Nanobody mutations against a putative quinol monooxygenase

A tryptophan was the bulkiest residue of a mostly helical, alanine-rich site on the target, a putative quinol monooxygenase from Plasticicumulans sp. All structures and binding outcomes here were predictions, with no measurements behind them.

Target sequence: MLTVIARIEARPEFAACLKQAMLALLAPTRAEPGCLAYELLESSDDPALIFFHERWADRDALEAHWQSAHLLAYRDATKGWIDRRELTVLRPVEP

Starting nanobody, numbered sequentially like the target: QVQLQESGGGLVQTGGSLRLSCKASGRTFNLVTMAWSRQAPGKQREFVASIDVSDGTTYYSGSVKGRFTVSRDNAKETVYLQMNDLKPEDSAVYYCAAIELDPGGTVLKLYRYWGRGTQVTVSS

Here is the predicted structure of the unmutated complex.
């Protein structure tokens, strides 16, 4: 099981547009094999700071997601709307 | 198409205030954002402030945050920029902008419209 945190700093002019495009990702991503959770979150203090919080069954599911038509189309459409993107892939720390 | 008409520019002294207006007309029902940008002579156009048409969320550049307030009258399709504590570096042509998302087919299309601009001059 993998957790992914994607931190996105929107260009403020495009933040509303970006959130609309991000919302459109939710349904097709949640339907992917191995998607356990897919949440869109924004900072309570800075609405241009937006996060995806994701859980994937395994690395194969996550890599299939990175090749999905809906994600690739999203990245192409929003290419100029984002100042910075940081992605962190995490696994649980076991006791 | 969307047409934008700015008004409210002028000459003001340092520390003063101005309120800009921008009326949107035409096919406005797909607008997502209304925004203000500015351009001083010899400089690139820079973002000032914007407002999300659907929920009223506002965004500001760091240089104007706390001094400027963007707002929108949904019924009149008008966006305002209240500018307080004006400084000489705020002098510029202020442009209204609008952003439309067309969800056509499988590809999002973004259309951006610009007004003609209104001059703001802050004297020292």

At the start, L101 and L110 of the binder's CDR3 loop lay against that tryptophan, target W81, while binder I99, L110 and R112 met target F14. In CDR1, V32 covered target A16 and C17. In CDR2, Y59 sat among target P12, A15, P47 and A48 and hydrogen-bonded to target K19.

1. Y59W+I99V+R112S was predicted to bind far more weakly than the starting design and was dropped. The mutant could not be placed reliably, so its contacts were unknown. Tryptophan lacked the hydroxyl that Y59 had offered target K19, and both CDR3 mutations shortened side chains that had touched target F14. Any of these changes could have contributed.

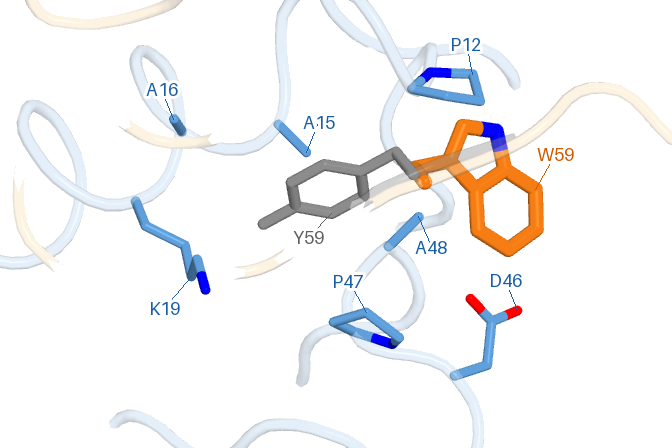
Y59W laid onto the earlier pose near target P12, A15, K19 and P47, with the old side chain gray, the new one orange and target residues blue. Only one of the repeated predictions is pictured each time, with dashes for its possible hydrogen bonds; some don't hold up in repeat predictions, and the text doesn't count them.

2. T106L+L108F improved the modelled interface and became the best design so far. In CDR3, T106 had made no lasting contact, whereas leucine reached target H70. Phenylalanine at 108 kept the contact with target A21 and extended it to A24 and A77. Larger nonpolar side chains plausibly covered these small helical residues better, though neither mutation was tested alone.

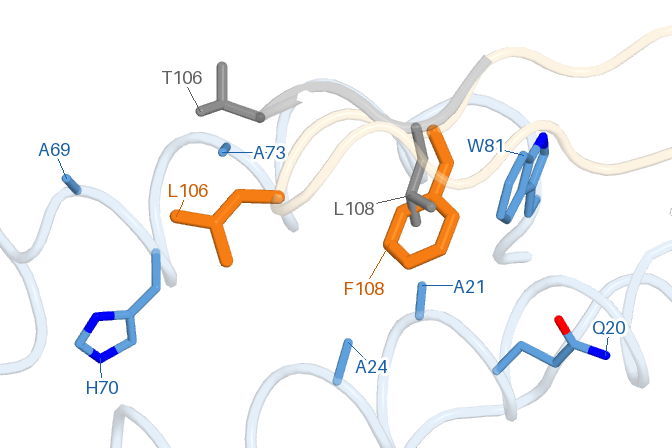
L108F and T106L beside target A21, A24, H70 and W81.

3. With D52Q+L106I, the modelled interface deteriorated sharply, and the pair was discarded. D52 in CDR2 had rested on target A16, and binder L106 on target H70. No dependable pose emerged to show whether the lost charge, the longer glutamine or isoleucine's branching near the backbone was responsible.

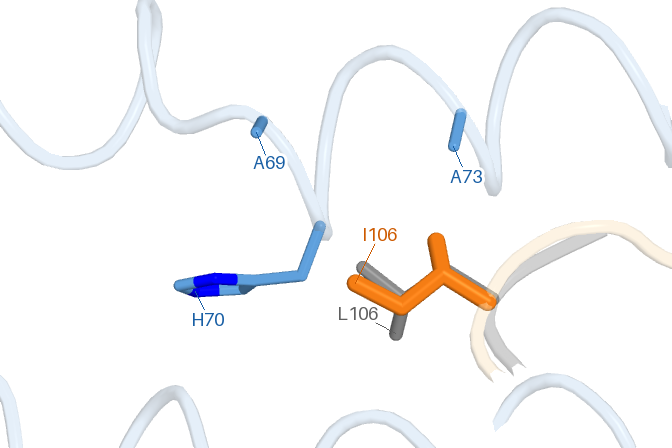
L106I beside target A69, H70 and A73.

4. Y59L+L110T was predicted to bind much more weakly and was not kept. Its placement was uncertain, leaving only the old contacts as a guide. Leucine could not replace the hydrogen bond from Y59 to target K19, and the small, polar threonine probably suited target F14 and W81 less well than L110 had.

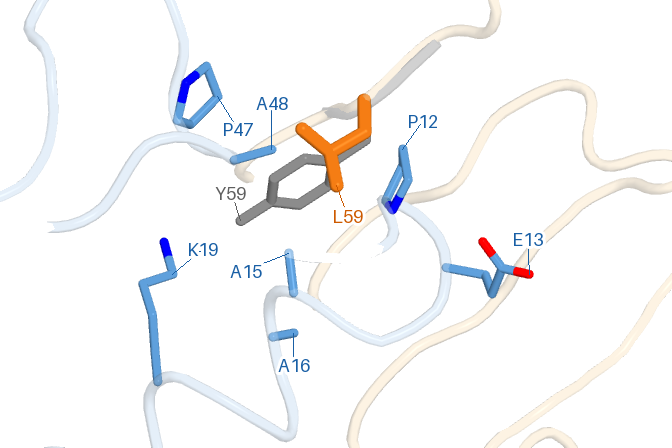
Y59L laid onto the earlier pose near target A15, K19, P47 and A48.

5. T33E+R112H caused a large deterioration in the modelled interface, yielded no trustworthy pose and was set aside. T33 in CDR1 had only grazed target E13, A16 and C17, so a glutamate there may have been crowded, or repelled by target E13. The histidine also replaced an arginine that had leaned on target F14.

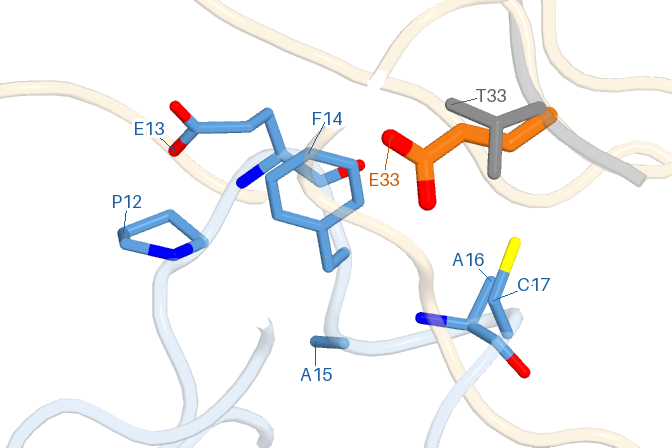
T33E overlaid on the earlier pose, with target E13, A16 and C17.

6. For V32Q+T33N+T58S, predicted binding was far weaker, and none of the mutations survived. V32 had covered target A16, C17 and Q20, while T33 and T58 had touched the target only lightly. Trading the valine for a longer, polar glutamine was one plausible cause, but the pose was too uncertain to tell.

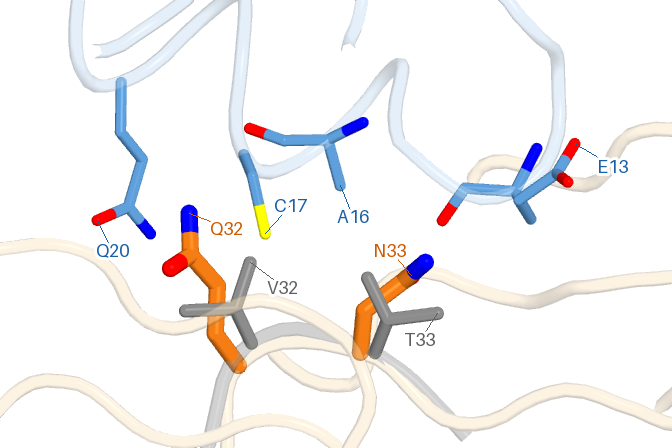
V32Q and T33N overlaid on the earlier pose, with target E13, A16, C17 and Q20.

7. T33S+I99F was predicted to bind more tightly, and both mutations were carried forward. Phenylalanine retained isoleucine's contacts with target F14 and C17 and added target E13, although binder L101 slipped off target C17. Serine merely brushed target A16 and C17. Its small size may have left room for the new ring, but the two effects were not separated.

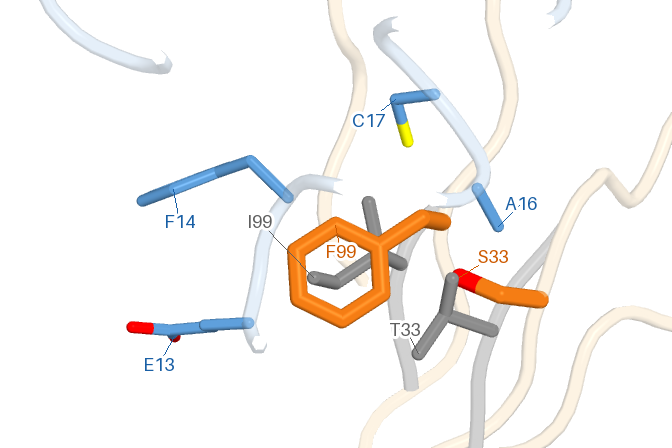
I99F and T33S next to target E13, F14, A16 and C17.

8. After L31V+P103I, the modelled interface improved, giving a new best design so far. Position 31 in CDR1 had no stable target contact before or after. In CDR3, isoleucine reached target A24, which proline had not, suggesting useful extra nonpolar cover. The loop also seemed to adjust: L101 exchanged target Q20 for C17, and binder F108 left target A24.

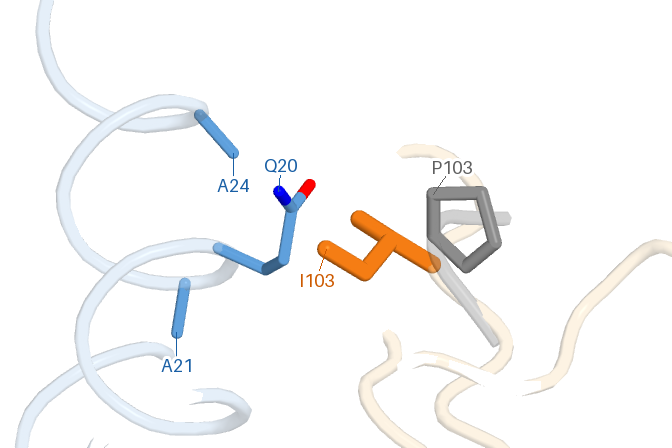
P103I next to target Q20, A21 and A24.

9. T58I+Y59R was predicted to bind more weakly and was rejected. Position 58 still only skimmed target P47. Arginine kept much of tyrosine's packing and hydrogen-bonded to the backbone of target P47, but lost target A48 and put a positive charge beside target K19 in place of a hydrogen bond. Binder D55 also approached the like-charged target E42. These costs apparently outweighed a new salt bridge from binder D52 to target K19.

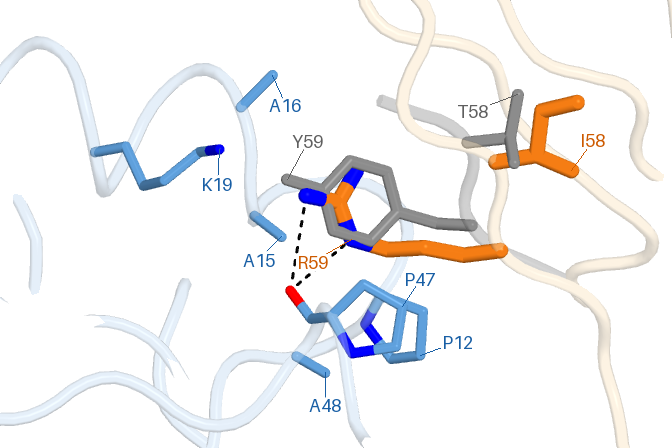
Y59R and T58I among target P12, K19, P47 and A48.

10. F99I+L110P made the modelled interface deteriorate severely and went no further. Both positions lost target F14, leaving isoleucine on target C17 and proline on target W81. The hydrogen bond from Y59 to target K19 vanished too. Binder R112 picked up target F14 and a salt bridge to target E13, without making up the loss. Since isoleucine had reached target F14 in earlier designs, proline may have distorted CDR3.

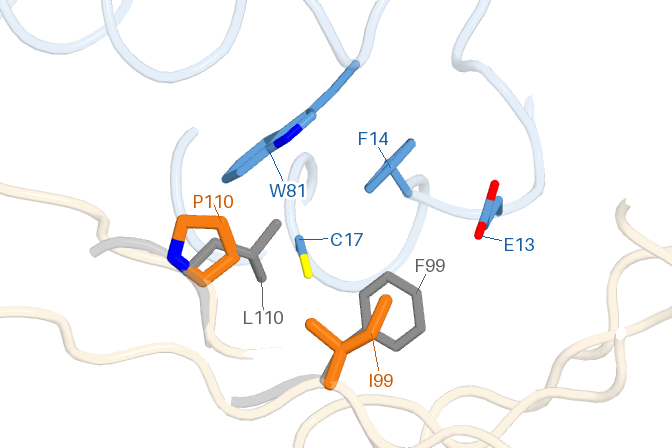
F99I and L110P with target E13, F14, C17 and W81.

11. V53L+D102R+R112I was predicted to bind more tightly and took over as the best design so far. Neither position 53 in CDR2 nor 102 in CDR3 held a steady target contact before or after. Isoleucine at 112 only grazed target F14, as arginine had by then. The contacts did not explain the gain.

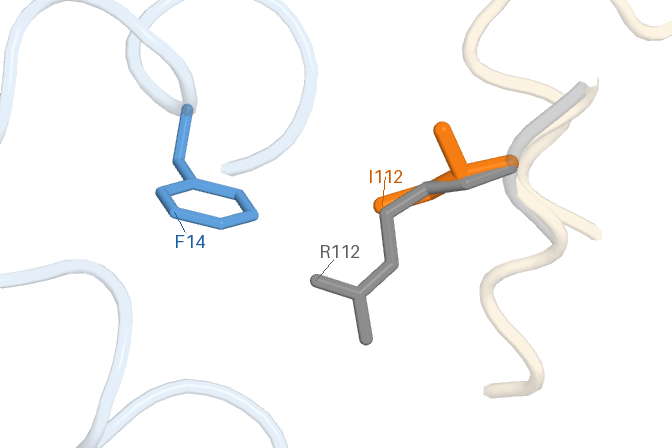
R112I near target F14.

12. Y59N+L106K weakened predicted binding and was left behind. The short asparagine still met target P12 and P47 but lost target A15, A48 and the hydrogen bond to K19. Lysine at 106 kept target A69 and H70 but gave up A73. Thinner packing at both places probably mattered more than the salt bridge gained between binder D52 and target K19.

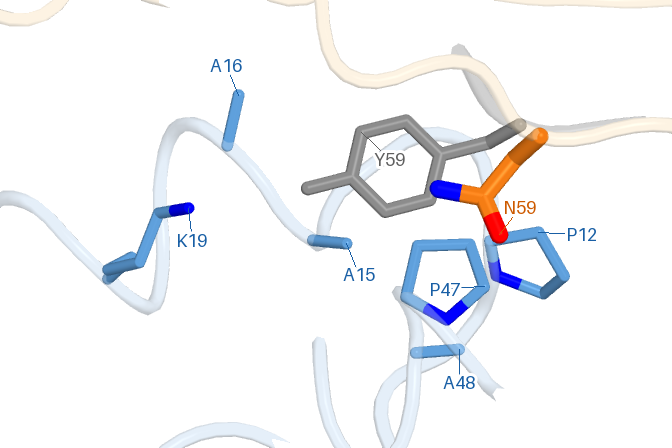
Y59N among target P12, A15, K19, P47 and A48.

13. F99Y+F108P+Y111S left predicted binding about the same, so the best design so far stood. Tyrosine packed as F99 had and added a hydrogen bond to target E13. Proline at 108 kept target A77 but lost A21, A73 and Y74, while binder I103 gained target Q20. Position 111 made no steady contact either way. Gains may have offset losses, or the F108 ring mattered less than its contacts suggested.

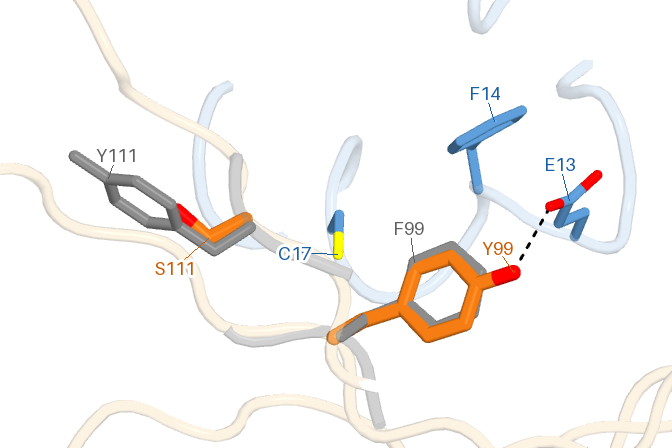
F99Y and Y111S with target E13, F14 and C17.

14. V32A+F99P was predicted to bind far more weakly and was abandoned. No reliable pose was found. V32 and F99 had together covered the target helix between E13 and Q20, both touching target C17. Shrinking both presumably removed much of that cover, and proline may also have strained the base of CDR3.

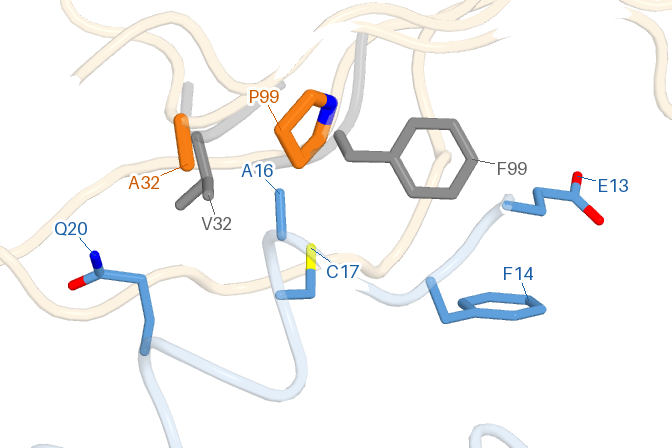
V32A and F99P laid onto the earlier pose near target E13, F14, A16, C17 and Q20.

15. With S33V+F99Y, the modelled interface deteriorated, and neither mutation was retained. Tyrosine again hydrogen-bonded to target E13, and valine touched target A16 and C17 as lightly as serine had. However, the neighbouring binder V32 lost target A16, C17 and Q20. Because that had not accompanied F99Y in mutant 13, displacement by the branched valine at 33 was the likelier cause.

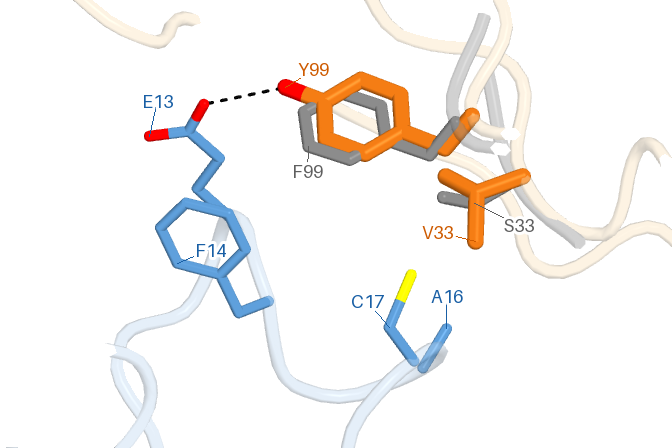
F99Y and S33V beside target E13, F14, A16 and C17.

16. V32W+F99Y was predicted to bind about as tightly as the best design so far and was not adopted. Despite its bulk, tryptophan met the same target residues as valine: A16, C17 and Q20. Tyrosine lost target C17, which binder L110 picked up. A new salt bridge from binder D52 to target K19 may have been balanced by binder D55 nearing target E42.

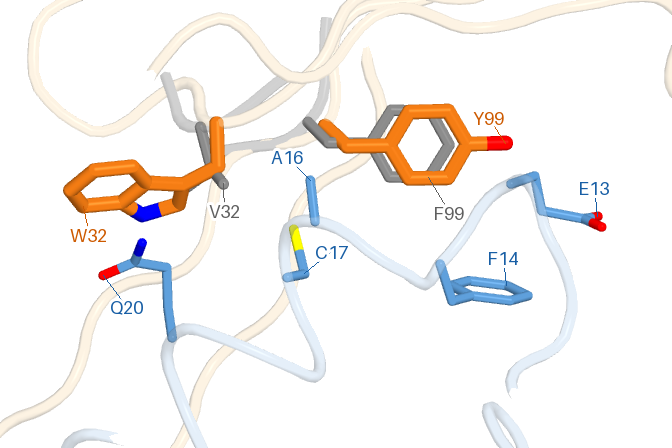
V32W and F99Y beside target F14, A16, C17 and Q20.

17. V32L+L106V+L110P brought a steep deterioration of the modelled interface and was discarded. Leucine at 32 lost target A16, and the shorter valine at 106 held only target H70. Proline at 110 again kept target W81 but lost F14, and binder F99 left target C17. The resemblance to mutant 10 pointed toward L110P, although every mutated position had lost packing.

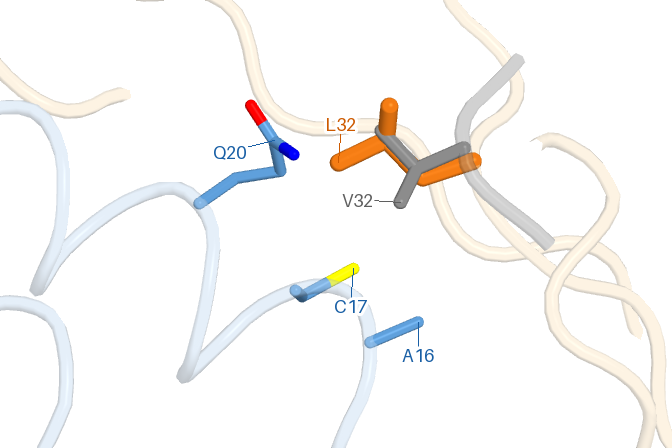
V32L near target A16, C17 and Q20.

18. L101V+F108M was predicted to bind more weakly and was not carried forward. Valine still touched target C17 but fell short of W81. Methionine kept target A21, Y74 and A77, while both it and binder L106 lost target A73. Reduced nonpolar cover was a plausible cause, and a salt bridge from binder D52 to target K19 did not compensate.

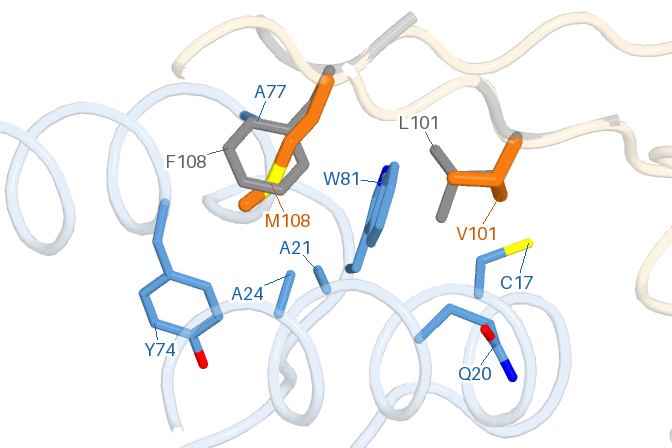
F108M and L101V with target C17, A21, Y74, A77 and W81.

The best design overall was mutant 11, which carried L31V+T33S+V53L+I99F+D102R+P103I+T106L+L108F+R112I. Its interface was modelled with confidence, and it was predicted to bind far more tightly than the starting nanobody.

Final sequence: QVQLQESGGGLVQTGGSLRLSCKASGRTFNVVSMAWSRQAPGKQREFVASIDLSDGTTYYSGSVKGRFTVSRDNAKETVYLQMNDLKPEDSAVYYCAAFELRIGGLVFKLYIYWGRGTQVTVSS

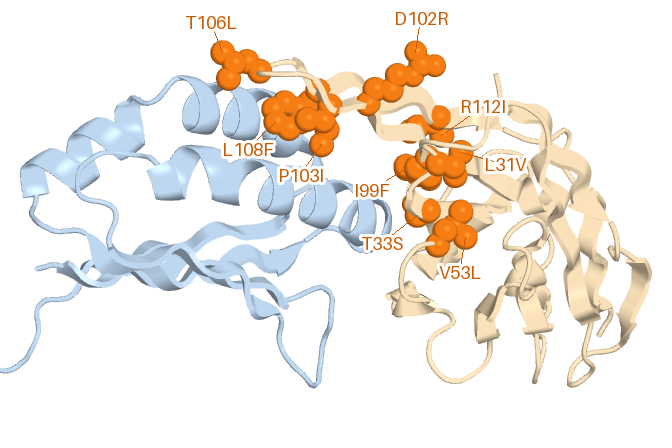
The whole final complex, with the target pale blue, the binder pale orange and side chains that differ from the start as orange spheres.

The predictions favored broad nonpolar cover of the target's helices by CDR3. At the centre, that meant phenylalanine or tyrosine at binder position 99 against target E13 and F14, with leucines at 101 and 110 spanning target C17, W81 and F14. Farther out, binder I103 met target A24, binder L106 covered target A69, H70 and A73, and binder F108 lay across target A21, A73, Y74 and A77, though one mutant lost that ring at no net cost.

Outside CDR3, the predictions favored tyrosine at 59, which combined packing between target P12 and P47 with a hydrogen bond to target K19. Binder F47, D52 and T57 supplied nearby contacts. Valine suited position 32, tryptophan was tolerated there alongside F99Y, and a small serine appeared to suit 33.

The changes to avoid were replacing Y59, putting proline or threonine at 110, enlarging 33 and shortening 101, all of which accompanied weaker predicted binding. No mutant that gained a salt bridge improved the modelled interface. Because mutations always came in groups, each single-position preference remained an inference.